Designing a nanobody against a bacteriocin immunity protein

A lysine projects from a helix of the target, a bacteriocin immunity protein from Ligilactobacillus, on a largely helical surface of charged and nonpolar side chains. Our binder is a nanobody of 123 residues. Every structure and outcome here comes from computed models of the complex, and none is measured.

The target sequence is: MEEKITENEIVRESYNFILDSSITDNERKAFINFKNSLGVGTEFSSALLDLSGDLRQIAVKNISKHVGLTPNVSEFYQKIVNYGQIKLNWARGLASYGMLF

The starting nanobody is: DVQLVESGGGLVQAGGSLRLSCAASGFTSDDMDSYWGRQAPGKGREWVSGIDYDGSFIYYASSVKGRFTISRDNAKNTLYLQMNNLKPEDTALYYCATIYATTDEDEGVKEYWGQGTQVTVSS

Numbering runs sequentially along each chain, without an antibody scheme. Each step mutates the parent sequence, meaning the best design so far, and is compared with it.

Which is predicted to bind more strongly, Val109His in CDR3 or the parent sequence? The parent sequence is. Its valine nestles among target Asp25, Arg28, Lys29 and Ile32, while the variant cannot be placed reliably. A larger, more polar ring may fit this spot poorly.

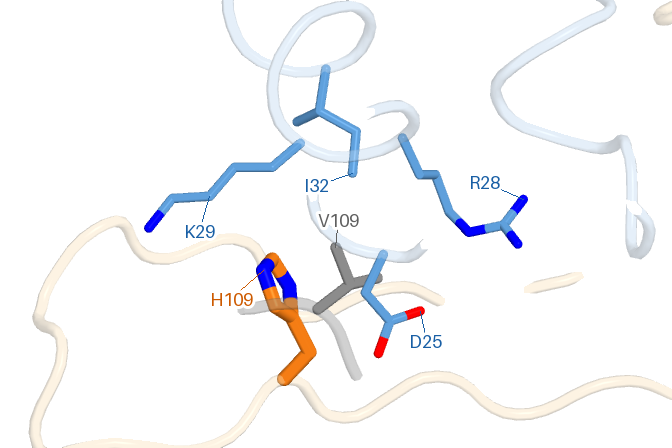
Val109His is laid onto the parent pose near target Asp25, Arg28, Lys29 and Ile32, with the old side chain gray, the new one orange and target residues blue. Each close-up shows one of several predicted models, with close polar atoms joined by dashes; the text goes by what most predictions agree on, which may be fewer bonds.

Is Asp52Ser, in CDR2, predicted to strengthen binding? No, it appears to weaken it. The aspartate forms a salt bridge with target Lys35. The variant yields no dependable model, but the missing negative charge is a likely cause.

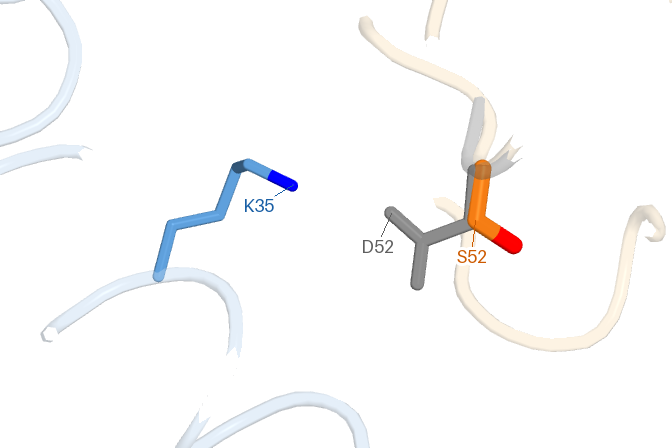
Asp52Ser is laid onto the parent pose beside target Lys35.

What does Gly108Pro, in CDR3, do to affinity? Predicted affinity increases, and the mutation is carried forward. Glycine only grazes target Lys29 and proline only grazes target Asp25, but binder Glu107 gains a backbone hydrogen bond to Lys29. Proline restricts a backbone that glycine leaves flexible, so the benefit may lie in the shape of the loop.

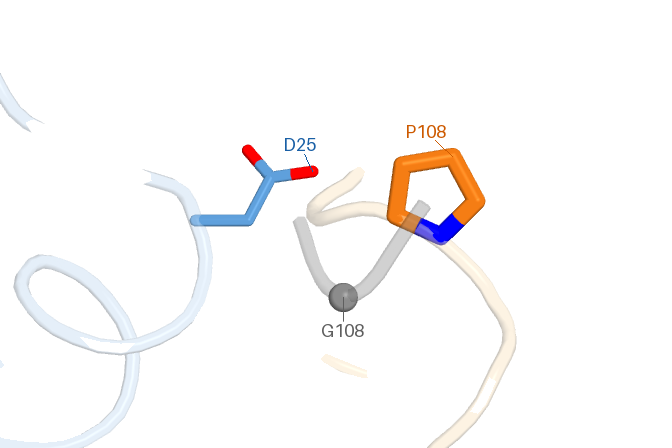
Gly108Pro appears beside target Asp25, with the earlier binder laid onto the new pose.

How does Glu111Tyr, in CDR3, rank against the parent sequence? The parent sequence is expected to bind more strongly. Glutamate forms a salt bridge with target Arg28, though it lies near the like charge of target Asp25. Tyrosine hydrogen bonds to Asp25 and rests on Arg28. Elsewhere, binder Tyr35 gains a hydrogen bond to target Lys35, and binder Thr102 replaces Glu107 in bonding to target Lys29. These gains apparently do not repay the lost salt bridge.

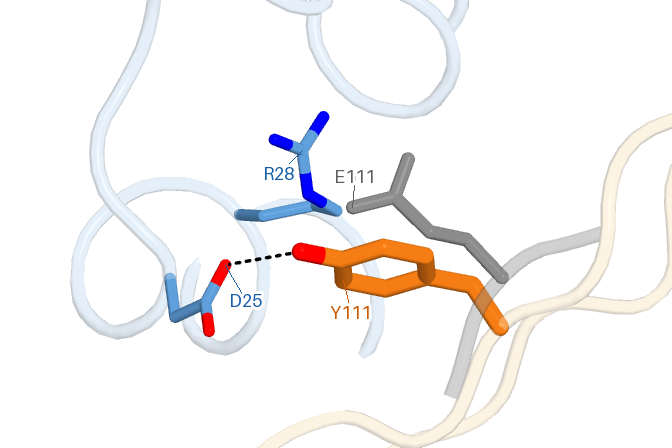
Glu111Tyr is shown with target Asp25 and Arg28.

Should we expect Asp33Phe, in CDR1, to bind more strongly? No, it is predicted to bind far more weakly. Like binder Asp52, Asp33 forms a salt bridge with target Lys35. Phenylalanine offers bulk without charge, which may be why the variant finds no convincing position on the target.

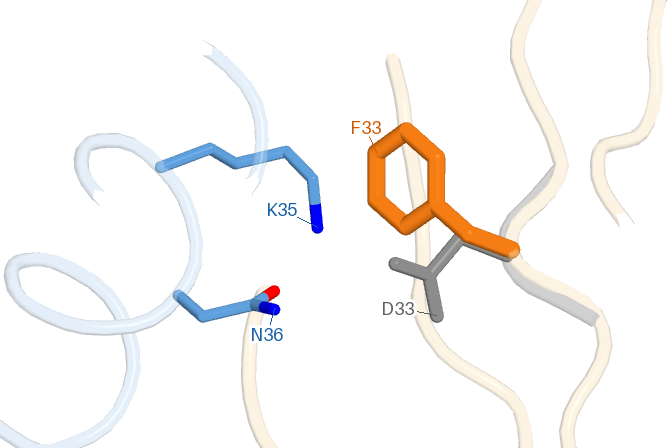
Asp33Phe is laid onto the parent pose near target Lys35 and Asn36.

What is the effect of Asp33Trp/Phe57Tyr, in CDR1 and CDR2? Computed affinity falls sharply. In the parent sequence, Asp33 pairs with target Lys35, and Phe57 lies against that lysine and target Gly39. The variant's placement is uncertain. Losing the aspartate is a plausible cause, but we cannot separate it from adding a hydroxyl at position 57.

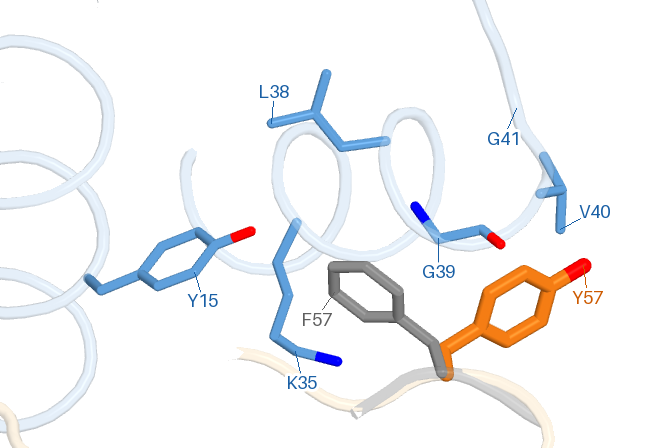
Phe57Tyr is laid onto the parent pose near target Tyr15, Lys35, Leu38 and Gly39.

Which should bind more strongly, the CDR3 variant Ala97Phe/Glu105Tyr or the parent sequence? The prediction favors the parent sequence by a wide margin. Ala97 only brushes target Leu19, as Glu105 does target Lys29, and the variant gives no trustworthy complex. Such faint contacts do not explain the loss or tell us which mutation matters.

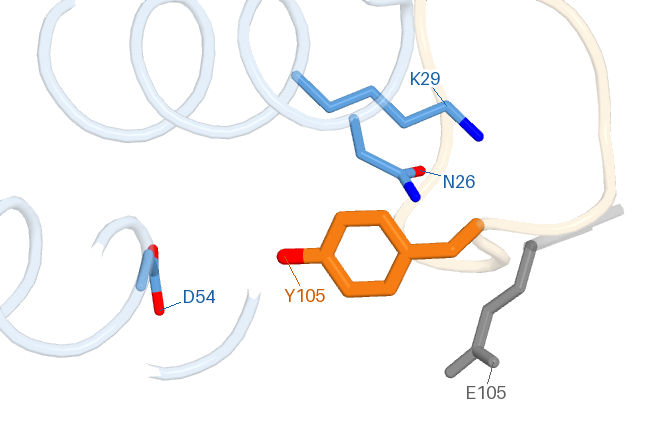
Glu105Tyr is shown with target Asn26, Lys29 and Asp54.

Is Glu111Lys, in CDR3, predicted to strengthen binding? Yes, it appears to, and it joins the parent sequence. Reversing the charge trades the salt bridge with target Arg28 for one with target Asp25, and the long lysine chain lies against both. Binder Pro108 now rests on Asp25 and Val109 on target Ile32, while Thr102 takes over from Glu107 in bonding to target Lys29. Taken with the tyrosine result, this suggests that a salt bridge is useful here, preferably to Asp25.

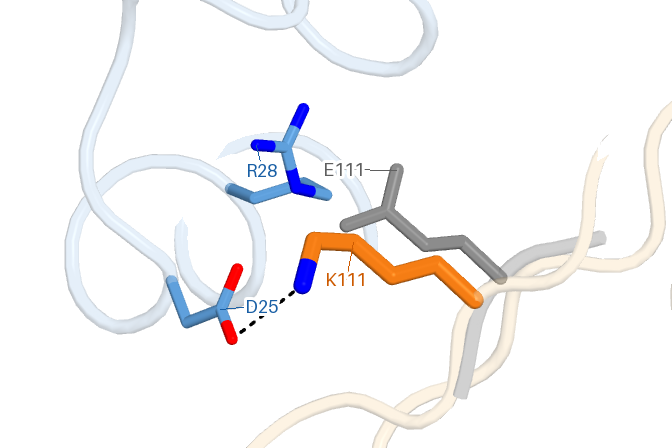
Glu111Lys is shown with target Asp25 and Arg28.

How does Val109Tyr, in CDR3, affect affinity? Predicted affinity drops steeply. Tyrosine keeps valine's contacts with target Lys29 and Ile32 but gives up Asp25 and Arg28. Binder Ala101 and Thr102 lose their contacts with Lys29, and Pro108 its packing on Asp25, although binder Tyr59 and Ile99 reach target Val11 and Ile32 respectively. Since histidine also fares poorly, this niche seems to suit a compact side chain.

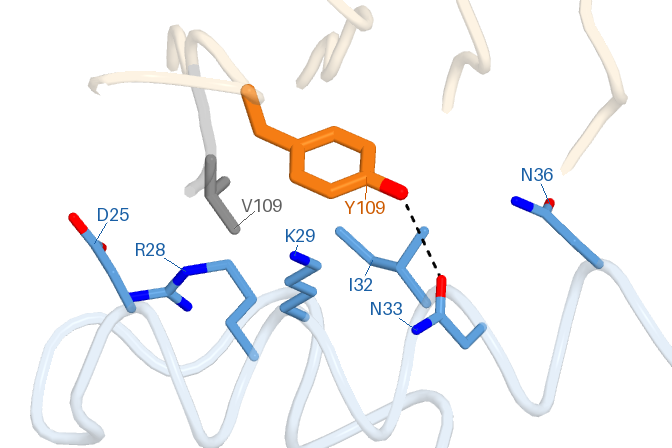
Val109Tyr is shown among target Asp25, Arg28, Lys29 and Ile32.

Between Asp33Thr, in CDR1, and the parent sequence, which comes out ahead? The parent sequence has the stronger predicted binding. Threonine still touches target Lys35 and hydrogen bonds to it, but a neutral hydroxyl seems an incomplete substitute for the aspartate's salt bridge.

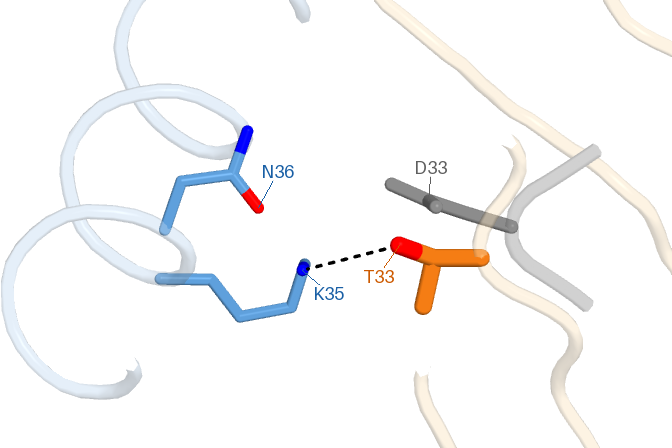
Asp33Thr is shown with target Lys35 and Asn36.

Is Thr103Val, in CDR3, expected to bind more strongly? No, it appears comparable, so threonine stays. Threonine scarcely reaches target Lys29, and the similarly sized valine makes no consistent contact. There is probably little to gain or lose by removing this hydroxyl.

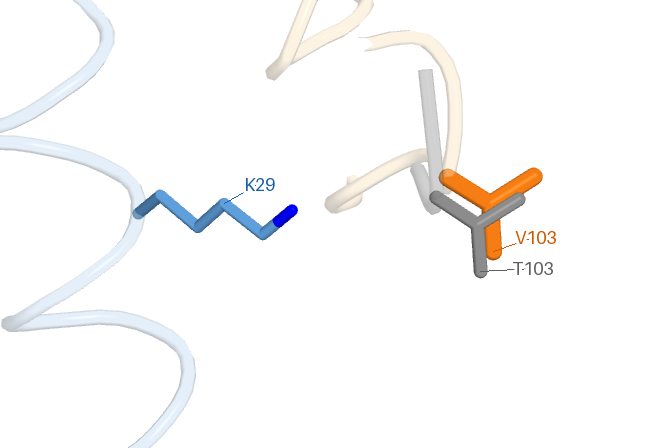
Thr103Val is shown near target Lys29.

What happens to affinity with Asp52Ser/Lys111Glu, in CDR2 and CDR3? It is predicted to decrease greatly. The mutations remove the salt bridge partners of target Lys35 and Asp25 at these positions, and no reliable pose emerges. Serine at 52 and glutamate at 111 each lose their earlier single comparisons, so both probably contribute.

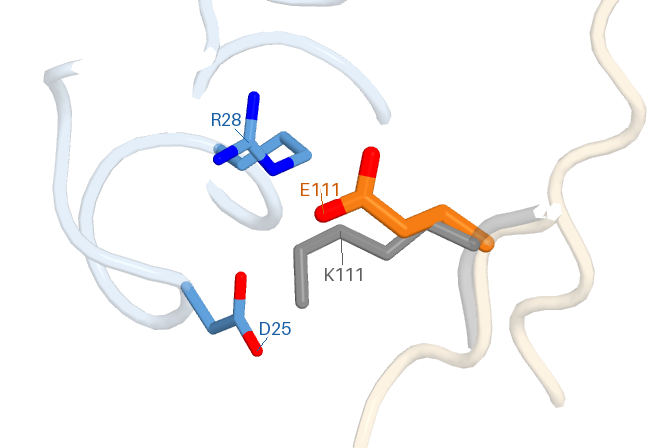
Lys111Glu is laid onto the parent pose beside target Asp25 and Arg28.

Which binds more strongly in the models, the CDR3 variant Thr103Asp/Pro108Leu or the parent sequence? Neither; they look equivalent, and the parent sequence is kept. Aspartate loses threonine's faint touch on target Lys29, while leucine lies against target Asp25 and Asn26 just as proline does. Proline's rigidity may therefore not be essential at position 108.

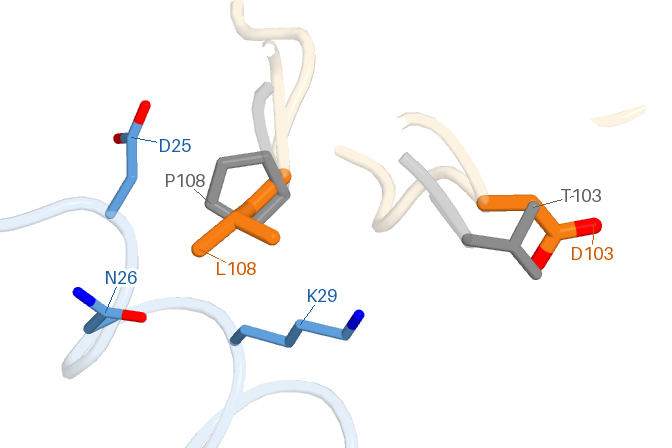
Thr103Asp/Pro108Leu is shown with target Asp25, Asn26 and Lys29.

Is Tyr35Trp, in the binder's CDR1, predicted to tighten binding? No, it appears to bind far more weakly. Tyrosine contacts target Ile18, Leu19 and Lys35, whereas tryptophan exchanges Lys35 for target Tyr15. Binder Trp47, in the framework, loses its packing on target Tyr15 and Asn16 and its backbone hydrogen bond to Asn16. It gains a bond to the Leu19 backbone, and binder Phe57 and Ala101 find new contacts, but the larger ring seems to disturb a close fit.

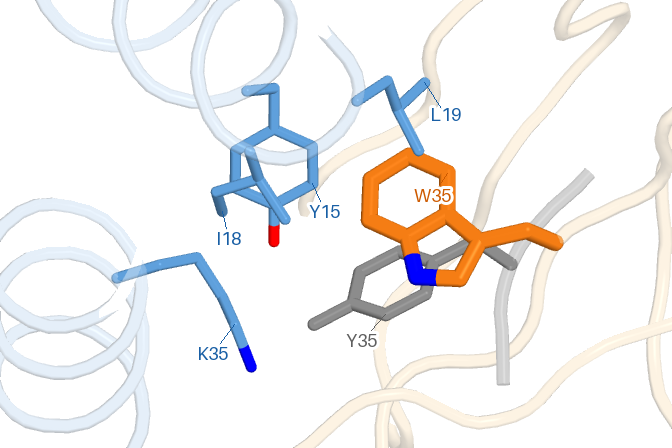
Tyr35Trp is shown with target Tyr15, Ile18, Leu19 and Lys35.

How does affinity respond to Phe57His/Lys111His, in CDR2 and CDR3? The modelled affinity decreases. His57 keeps phenylalanine's contact with target Gly39 and adds a hydrogen bond to its backbone. His111 loses the salt bridge with target Asp25 and only skims target Arg28. That loss is the likelier cause, though neither mutation is tested alone.

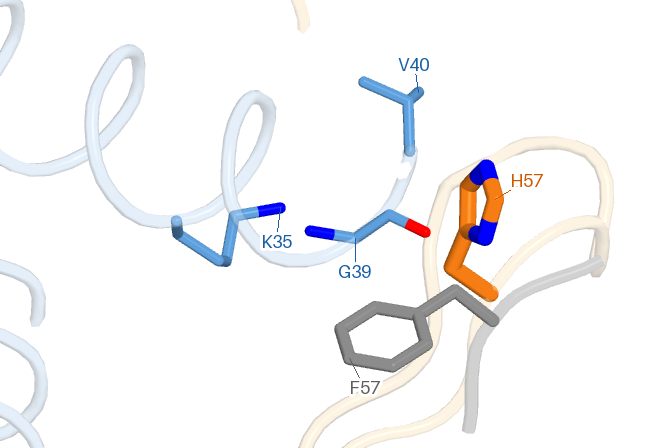
Phe57His is shown with target Lys35, Gly39 and Val40.

Where does Ser29Phe/Asp33Ile, in CDR1, rank against the parent sequence? It ranks far lower in predicted binding. Binder Ser29 has no regular contact with the target, while Asp33 pairs with target Lys35. The variant cannot be positioned with confidence, but the result fits the other steps that remove this aspartate's charge.

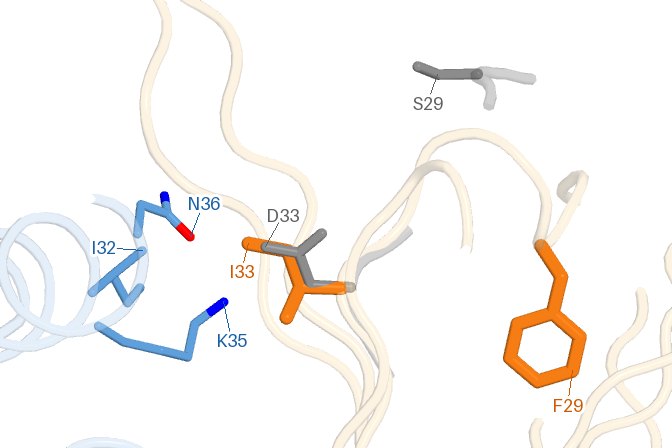
Ser29Phe/Asp33Ile is laid onto the parent pose near target Ile32, Lys35 and Asn36.

Is Tyr59Gln/Tyr100Gly, in CDR2 and CDR3, predicted to bind more strongly? Yes, it appears to, and both mutations are kept. Gln59 retains tyrosine's contact with target Tyr15 but leaves target Lys35, and position 100 only grazes target Ile32 before and after. Binder Tyr35 now reaches Tyr15, and Phe57 settles against target Lys35 and Leu38. Binder Ala101 and Thr102 lose contacts with target Lys29, and Pro108 with target Asp25. Removing two large rings may let their neighbors fit more closely, but neither mutation can be credited alone.

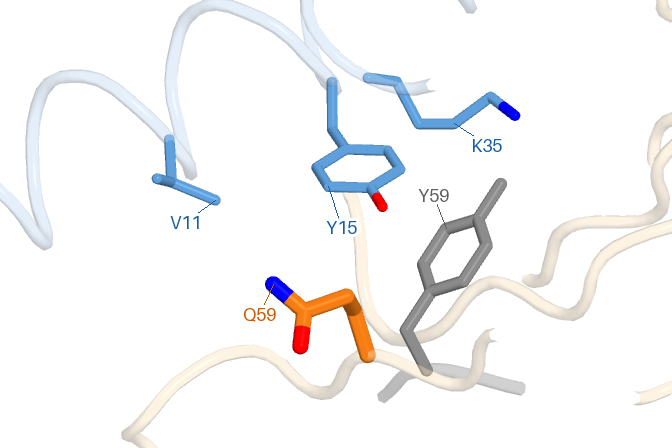
Tyr59Gln is shown with target Val11, Tyr15 and Lys35.

The best design of the series carries Tyr59Gln/Tyr100Gly/Gly108Pro/Glu111Lys. It is predicted to bind far more strongly than the starting nanobody, and its interface is modelled with confidence.

Its sequence is: DVQLVESGGGLVQAGGSLRLSCAASGFTSDDMDSYWGRQAPGKGREWVSGIDYDGSFIQYASSVKGRFTISRDNAKNTLYLQMNNLKPEDTALYYCATIGATTDEDEPVKKYWGQGTQVTVSS

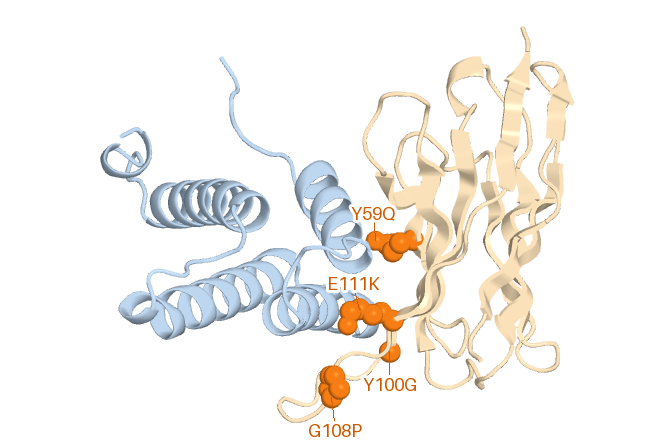
The final complex has the target in pale blue, the binder in pale orange and the side chains that differ from the start as orange spheres.

So what does this target want from a binder? The predictions favor aspartates at binder positions 33 and 52, both paired with target Lys35. Beside them, binder Tyr35, Trp47, Ile99 and Trp113 cover the nonpolar patch of target Tyr15, Ile18 and Leu19, while Phe57 lies over target Lys35, Leu38 and Gly39. Of these packing positions only 35 is varied alone, and tyrosine is preferred there to tryptophan.

In CDR3, the predictions favor a compact valine at 109, proline over glycine at 108, and a lysine at 111 to pair with target Asp25, despite the nearby positive charge of target Arg28. In the final model, this loop also makes backbone hydrogen bonds to target Asp25, Lys29 and Asn36, and binder Thr103 bonds to target Asn33, so its earlier tolerance of mutation may no longer hold. Glutamine at 59 and glycine at 100 are favored as a pair. The models argue against removing either negative charge beside target Lys35, giving up the salt bridge at binder position 111, or putting larger rings at binder positions 35 and 109.